# Mutating a nanobody against a cellobiose-specific PTS IIB component

The target was the cellobiose-specific IIB component of a PTS system from the Terrabacteria group.

Target sequence: MKLLLACAAGMSTSILVKKINDAALDEGIEIAVQAVPVTEALEIGNAWDVVLLGPQVAFKLKQFQETLNVPVAVIPSMDYARGDGEAVLEFAHEMYNDSK

Starting nanobody, numbered sequentially along its chain: DVQLVESGGGSVQAGGSLRLSCAASGRNIRIDAAAWFRQAPGKEREFVVAIYLSEGRTSYADSVKGRFTISVDNAKDTVYLQMNSLKPEDTAVYYCAAVILDLDTQIFYLYWGLGTQVTVSS

The predicted pose of the binder on its target:
């Protein structure tokens, strides 16, 4: 699964990417995870399997869903705030499986 | 682009030892976490061991505790699995996985190797 995070940029996003990769390592899940600014995510999002928006850019959800051909959702605010990599990975994996 | 290449697999008698290596190819990288998984024919892939270097934490599956040891040498960008007191049930393809920090971009990536066969004869 190729997971793209669209965020307002910041160090908390880099930590979340690390924790998502650690959770995937624990579970033996193959994943590619990258976080980019929202403008770039809109440009490249169709090359990914799932696009997740950070809560601060949730207002972009409709635009992303209308523009991209892949599943797009907003990361639950508590999971984002806590940097809960396992919860975000599970959320993305459910979206990926449901889109099949 | 980083590749993980396993080596050191092969055939050994029960009670023997093998050391697996997993070399990460890439420029300006650091292994931040690593794990070994294995898959026997007709079975699901199973967890063997993981090490998280930044946390100083290592976790072993119960079936390998006391027999297997994971280590990481970042000077050589290599993950090791020392396997002692091998049993026929250890027969599997062994896969290396690593969370690697790209030091130029500060981005963490997860990579998987292609696997190496370990066969333990009774």
């Amino acid at each position: 699964m190729k997971l793209l995070l669209a965020c307002a940029a910041g160090m908390s996003t880099s930590i979340l990417v690390k924790k998502i990769n650690d959770a995937a390592l624990d579970e033996g899940i193959e994943i590619a995870v990258q976080a980019v600014p929202v403008t770039e995510a809109l440009e490249i999002g169709n090359a990914w399997d799932v696009v997740l928006l950070g809560p601060q850019v949730a207002f972009k959800l409709k635009q992303f869903q209308e523009t991209l051909n892949v599943p797009v959702a907003v990361i639950p605010s508590m999971d984002y705030a806590r940097g809960d990599g396992e919860a975000v990975l599970e959320f993305a994996h459910e979206m990926y499986n449901d889109s099949k | 682009d980083v590749q993980l290449v396993e080596s050191g697999g092969g055939s050994v008698q029960a009670g023997g030892s093998l050391r697996l290596s997993c070399a990460a190819s890439g420029r300006n990288i650091r292994i931040d976490a690593a794990a070994w998984f294995r898959q026997a024919p007709g079975k699901e892939r199973e967890f063997v061991v993981a090490i998280y270097l930044s946390e100083g934490r290592t976790s072993y599956a119960d079936s390998v505790k006391g027999r297997f040891t994971i280590s990481v040498d970042n000077a050589k960008d290599t993950v090791y699995l020392q396997m002692n007191s091998l049993k026929p049930e250890d027969t599997a393809v062994y896969y290396c996985a690593a969370v690697i920090l790209d030091l130029d971009t500060q981005i963490f990536y997860l990579y998987w190797g292609l696997g190496t066969q370990v066969t333990v004869s009774s």

All structures and binding outcomes here came from prediction, with nothing measured.

## Step 1: Y52→G

Y52→G, in CDR2, was predicted to be very harmful relative to the starting nanobody, which served as the reference. The tyrosine had lain against D22 and L25 on a target helix and hydrogen-bonded to its D26. With glycine, the nanobody could not be placed reliably, probably because those side-chain contacts were gone and the loop was more flexible.

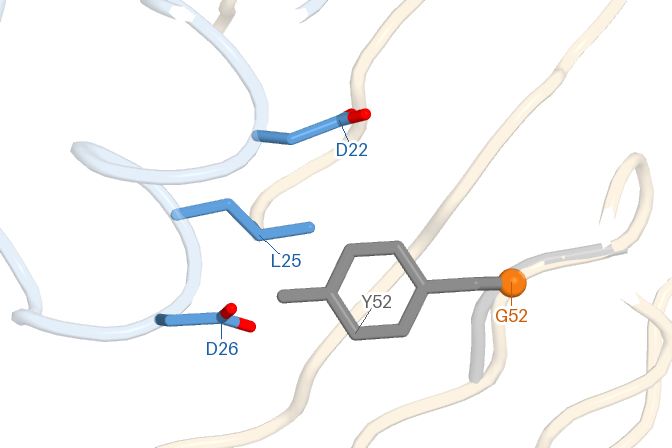
Y52→G beside target D22, L25 and D26, with the old side chain gray, the new residue orange and the target residues blue. In every panel, a dashed line is a polar contact in that particular model; the text counts only contacts that most of the models share.

## Step 2: D32→E and F108→E

Together, D32→E in CDR1 and F108→E in CDR3 were predicted to be severely harmful. Both original residues had engaged target K18, D32 through a salt bridge and F108 through packing, while the F108 backbone hydrogen-bonded to target N21. No dependable model of the complex emerged. Glutamates can pair with lysine, but losing the ring or lengthening the salt-bridge partner may have outweighed any attraction.

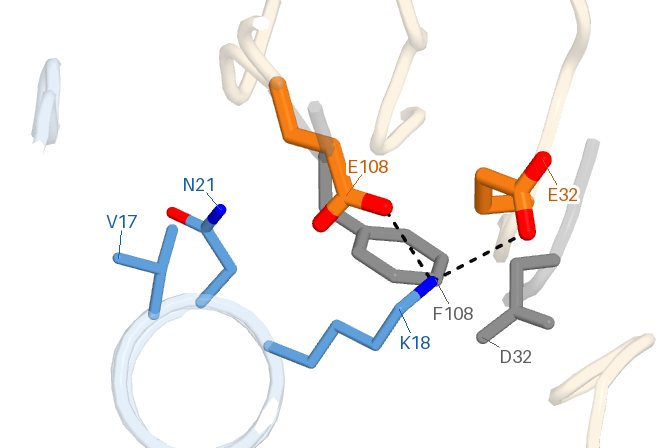
F108→E and D32→E, with target V17, K18 and N21.

## Step 3: Y52→F

Y52→F was predicted to be harmless, with no real gain, so the reference stood. Phenylalanine lost the hydrogen bond to target D26 but rested against D22, L25 and D26, and binder R57 picked up a salt bridge to D26. Set beside the glycine result, this suggested that the ring mattered more than its hydroxyl.

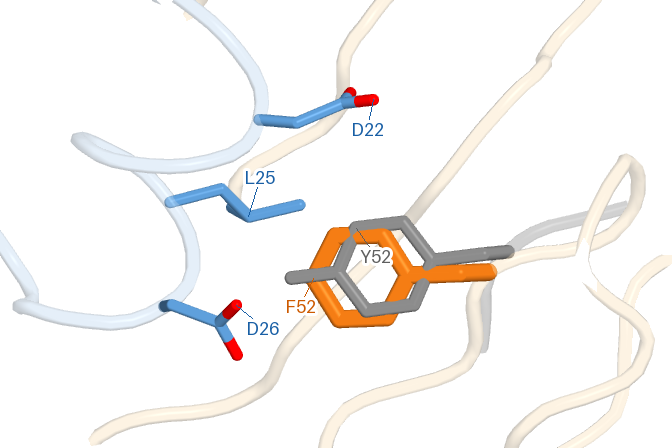
Y52→F against target D22, L25 and D26.

## Step 4: F108→Y and Y109→S

The CDR3 pair F108→Y and Y109→S was predicted to be helpful, and both mutations entered the reference. Y108 kept the packing against target K18 and the backbone hydrogen bond to target N21. Binder Y109 had only grazed target N21 and V33, and serine grazed N21 alone. These nearly unchanged contacts did not explain the gain, and neither mutation could be credited separately.

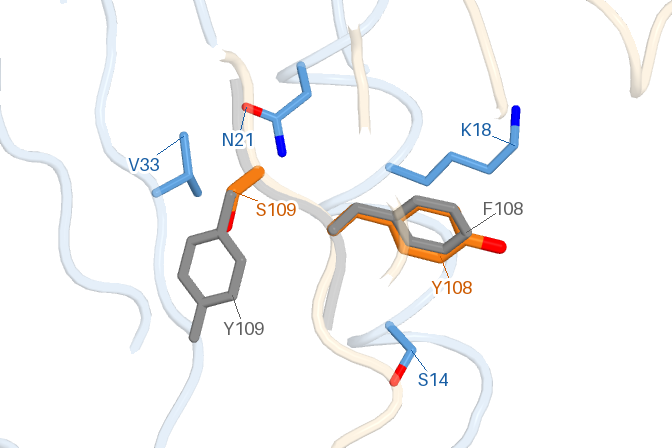
F108→Y and Y109→S, with target S14, K18, N21 and V33.

## Step 5: L110→I

L110→I, in CDR3, was predicted to be strongly harmful. Leucine had nestled against N21, A24 and L25 of the target helix, whereas the isoleucine variant had no convincing binding orientation. The two residues are equal in size, but isoleucine branches closer to the backbone, so the site appeared sensitive to shape.

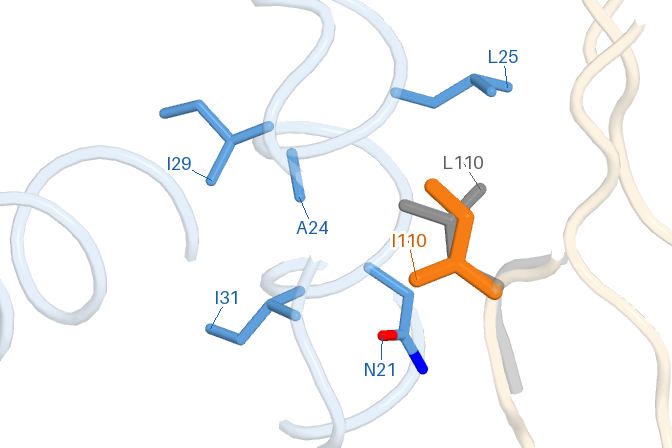
L110→I among target N21, A24, L25, I29 and I31.

## Step 6: T58→I

T58→I was predicted to be harmless and was not carried forward. Neither side chain at this CDR2 position made a lasting contact with the target, which probably explained the indifference to losing a hydroxyl.

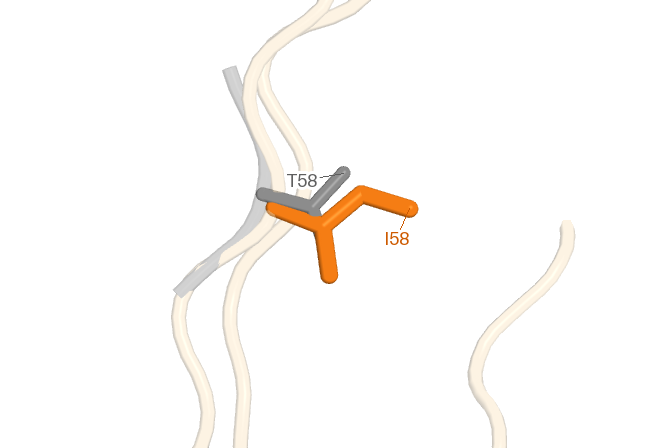
T58→I, with no target residue near enough to draw.

## Step 7: V99→I and L110→Q

The prediction for V99→I with L110→Q, both in CDR3, was very harmful. I99 retained valine's contacts with target N21 and L25 and added D22. Q110 gave up leucine's packing on the helix and instead hydrogen-bonded to the backbone of target I29 and I31. Binder Y108 also lost its backbone bond to target N21, and framework W112 its packing on target I29. The new polar bonds seemed a poor exchange, although the bulkier residue 99 could have contributed.

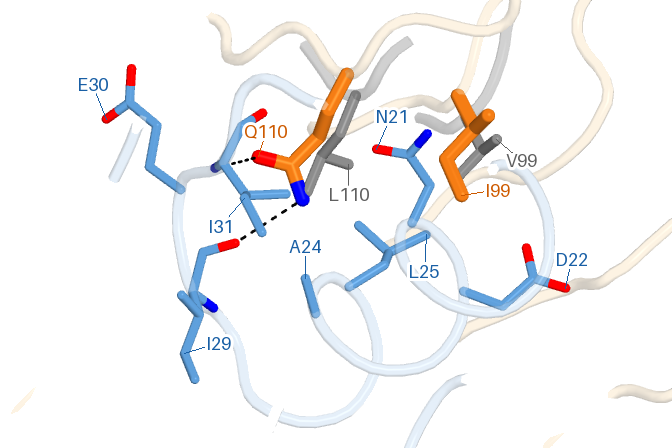
L110→Q and V99→I, with target N21, D22, A24, L25 and I29 to I31.

## Step 8: L110→K

L110→K was predicted to be highly harmful. Leucine's fit against target N21, A24 and L25 gave way to a complex too uncertain to interpret. A likely cause was the cost of putting a flexible, charged side chain on a largely nonpolar patch.

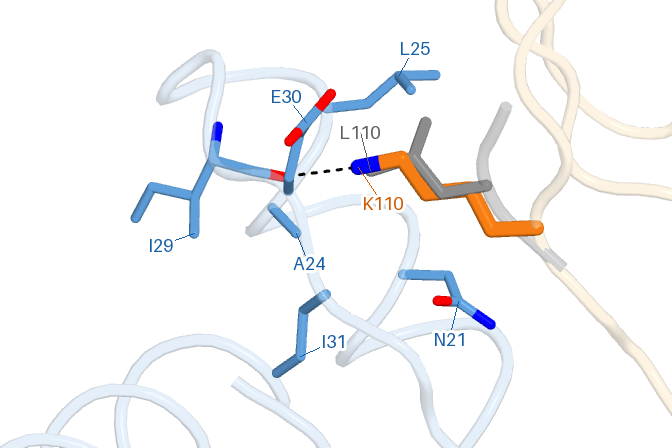
L110→K near target N21, A24, L25 and I29 to I31.

## Step 9: Y52→H

Y52→H was predicted to be helpful and became part of the reference. Tyrosine had contacted target D22 and L25 and hydrogen-bonded to both the side chain and backbone of D26. Histidine left L25, sat against D22 and D26 and kept a hydrogen bond to D26, while binder R57 gained a salt bridge to that aspartate. A smaller polar ring may have suited this acidic stretch better. The salt bridge alone was an unlikely explanation, since it had also appeared with phenylalanine without benefit.

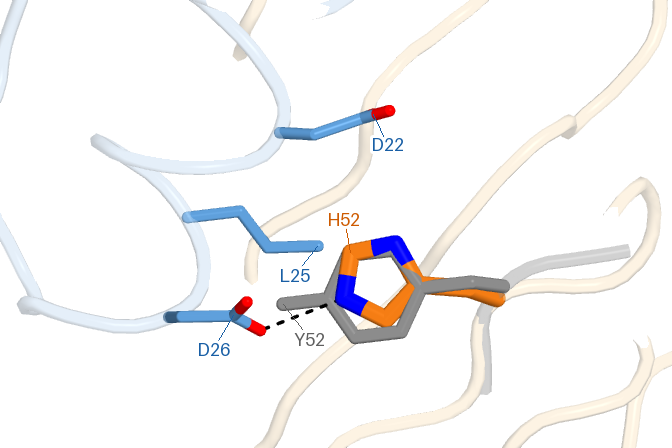
Y52→H beside target D22, L25 and D26.

## Step 10: H52→F and Y108→F

Combining H52→F with Y108→F was predicted to be very harmful. F52 touched target D22, L25 and D26 but could not hydrogen-bond to D26, while F108 made the same contacts with target K18 and N21 as tyrosine had. The pair removed mutations from both earlier gains. The missing bond may have mattered, but its loss had been tolerated in step 3, so the contacts did not fully account for so large a drop.

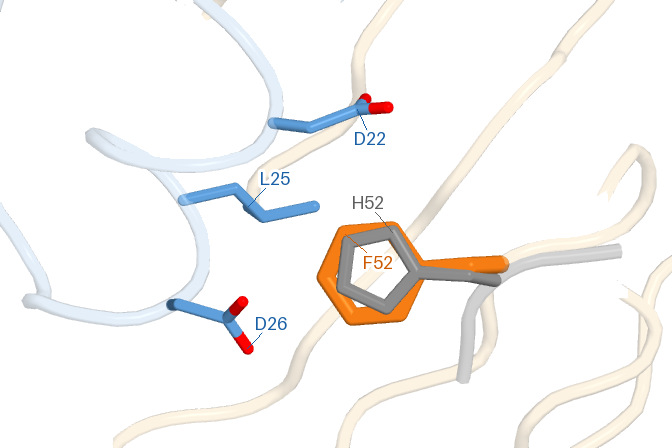
H52→F with target D22, L25 and D26.

## Step 11: Q106→G

In CDR3, Q106→G was predicted to be harmless, leaving the reference unchanged. Neither residue engaged the target consistently, so the glutamine side chain appeared dispensable.

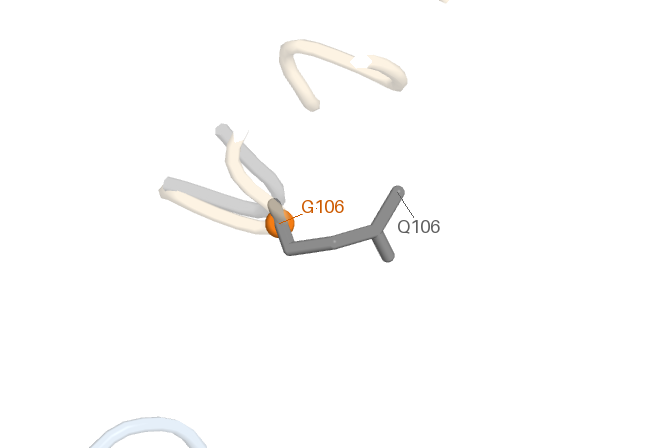
Q106→G, with no target residue within drawing distance.

## Step 12: A35→I and V99→N

A35→I in CDR1, paired with V99→N, was predicted to be harmful. I35 touched target L25 as alanine had. N99 lost valine's contact with L25 and formed hydrogen bonds to target N21, D22 and the K18 backbone. Elsewhere, binder F37 came away from target E27, and binder L110 from target A24. Extra hydrogen bonds again seemed not to repay lost packing, though crowding by I35 was also plausible.

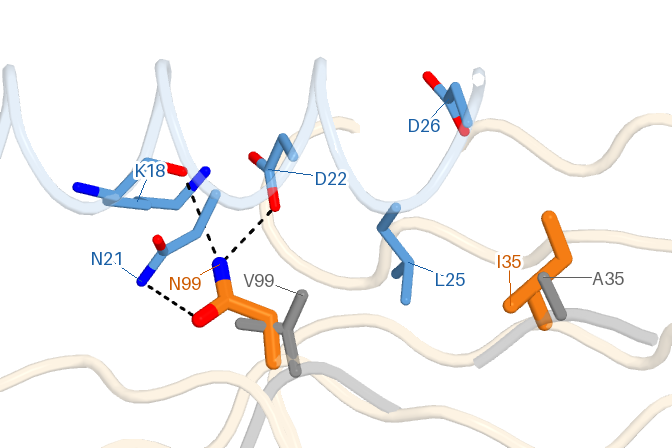
V99→N and A35→I, with target K18, N21, D22, L25 and D26.

## Step 13: R57→L and L110→I

R57→L in CDR2 and L110→I were together predicted to be harmful. L57 lost arginine's salt bridge to target D26 and found no stable replacement. I110 did pack here, adding target N21 and I31 to the A24 and L25 contacts of the reference leucine. However, binder H52 stopped packing against target D26, and binder S54 lost a hydrogen bond to target K18. Given step 5, isoleucine was a reasonable suspect, but the two effects were not separated.

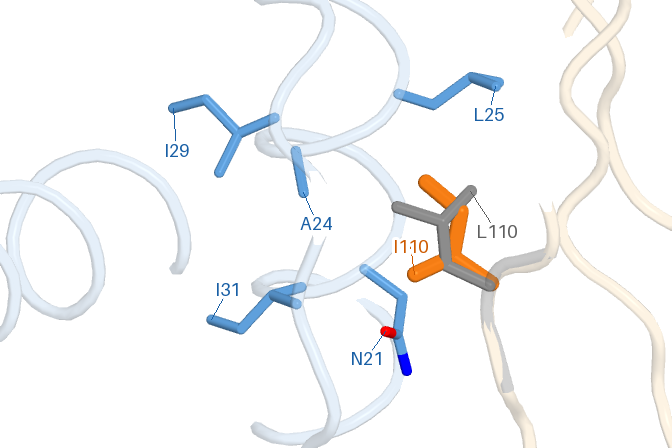
L110→I beside target N21, A24, L25, I29 and I31.

## Step 14: D104→A

D104→A came out as harmless in the prediction and was not retained. This CDR3 position had no persistent target contact before or after, so its charge seemed to contribute little.

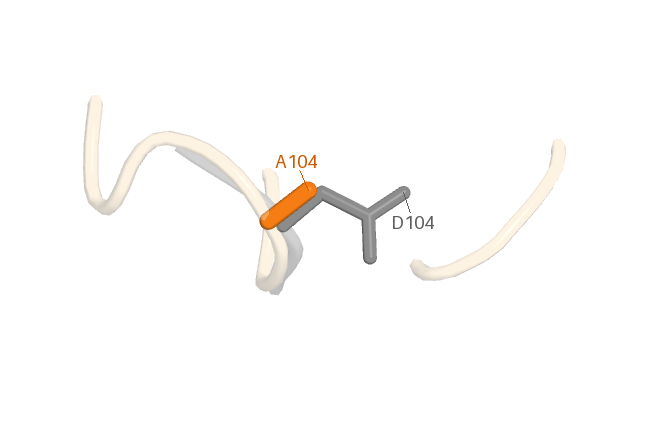
D104→A, with no target residue close enough to show.

## Step 15: R57→K and A97→G

R57→K with A97→G in CDR3 was predicted to be helpful, and both joined the reference. K57 had no sustained target contact, giving up the salt bridge to D26, and G97 only brushed target L25, as alanine had. The gains lay elsewhere. Binder E55 formed a salt bridge to target K18 as binder S54 lost its hydrogen bond there, and framework W112 added packing on target L25 and a hydrogen bond to the target I29 backbone. The nanobody may have settled differently against the helix, through either mutation or both.

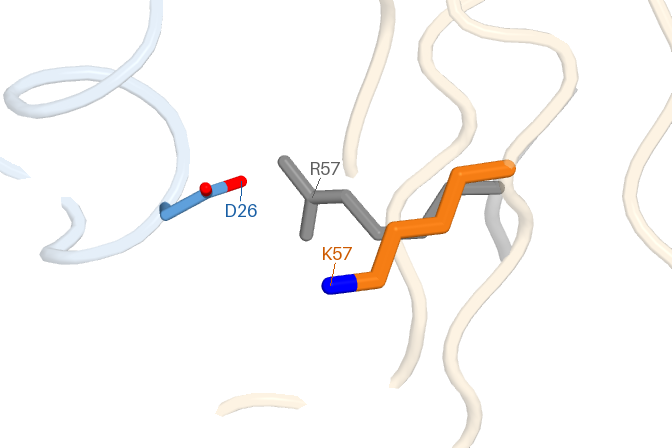
R57→K with target D26.

## Step 16: S54→E and L110→W

S54→E in CDR2, combined with L110→W, was predicted to be severely harmful. Serine had only skimmed target K18, while leucine had fitted against target N21, A24 and L25. The mutant could not be positioned with confidence. An oversized tryptophan would fit the earlier sensitivity of position 110, although the added negative charge could not be excluded.

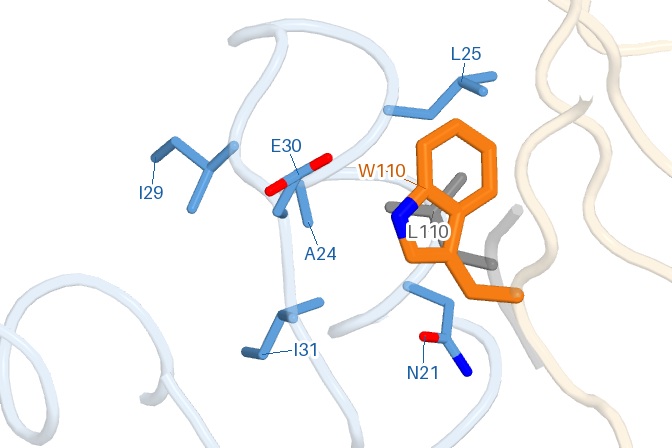
L110→W among target N21, A24, L25 and I29 to I31.

## The final design and what the target favored

The best design was the reference from step 15, carrying Y52→H, R57→K, A97→G, F108→Y and Y109→S. It was predicted to be far better than the start, with a confidently modelled interface.

Final sequence: DVQLVESGGGSVQAGGSLRLSCAASGRNIRIDAAAWFRQAPGKEREFVVAIHLSEGKTSYADSVKGRFTISVDNAKDTVYLQMNSLKPEDTAVYYCGAVILDLDTQIYSLYWGLGTQVTVSS

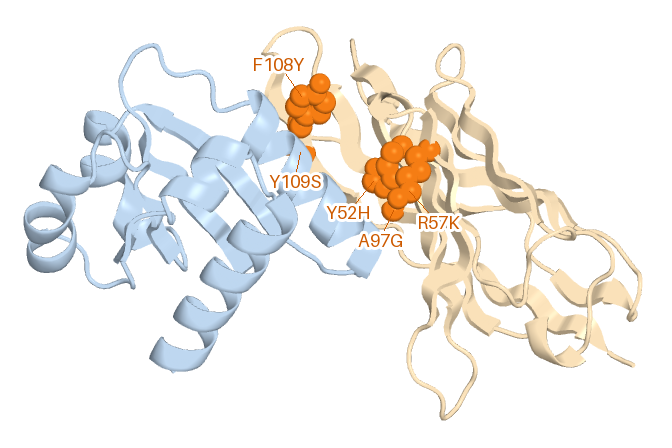
The whole final complex, with the target pale blue, the binder pale orange and side chains that differ from the start as orange spheres.

The predictions favored a binder that surrounded target L25 with nonpolar side chains, here A35, V99, L110 and W112. Framework F37, R45 and W112 held the adjoining target loop around G28, though none was mutated. Toward target D22 and D26, binder position 52 favored a ring, with compact, hydrogen-bonding histidine the best tried. Target K18 was met by binder acids D32 and E55 and an aromatic residue at 108, tyrosine alongside S109 in the best design. Binder positions 58, 104 and 106 tolerated the mutations tried, and a salt bridge from 57 was not required.

The predictions argued against glycine at binder position 52, paired glutamates at 32 and 108, and combinations that traded nonpolar packing at 99 or 110 for hydrogen bonds. Most consistently, they favored keeping leucine at 110: every design that replaced it fared worse, even with isoleucine.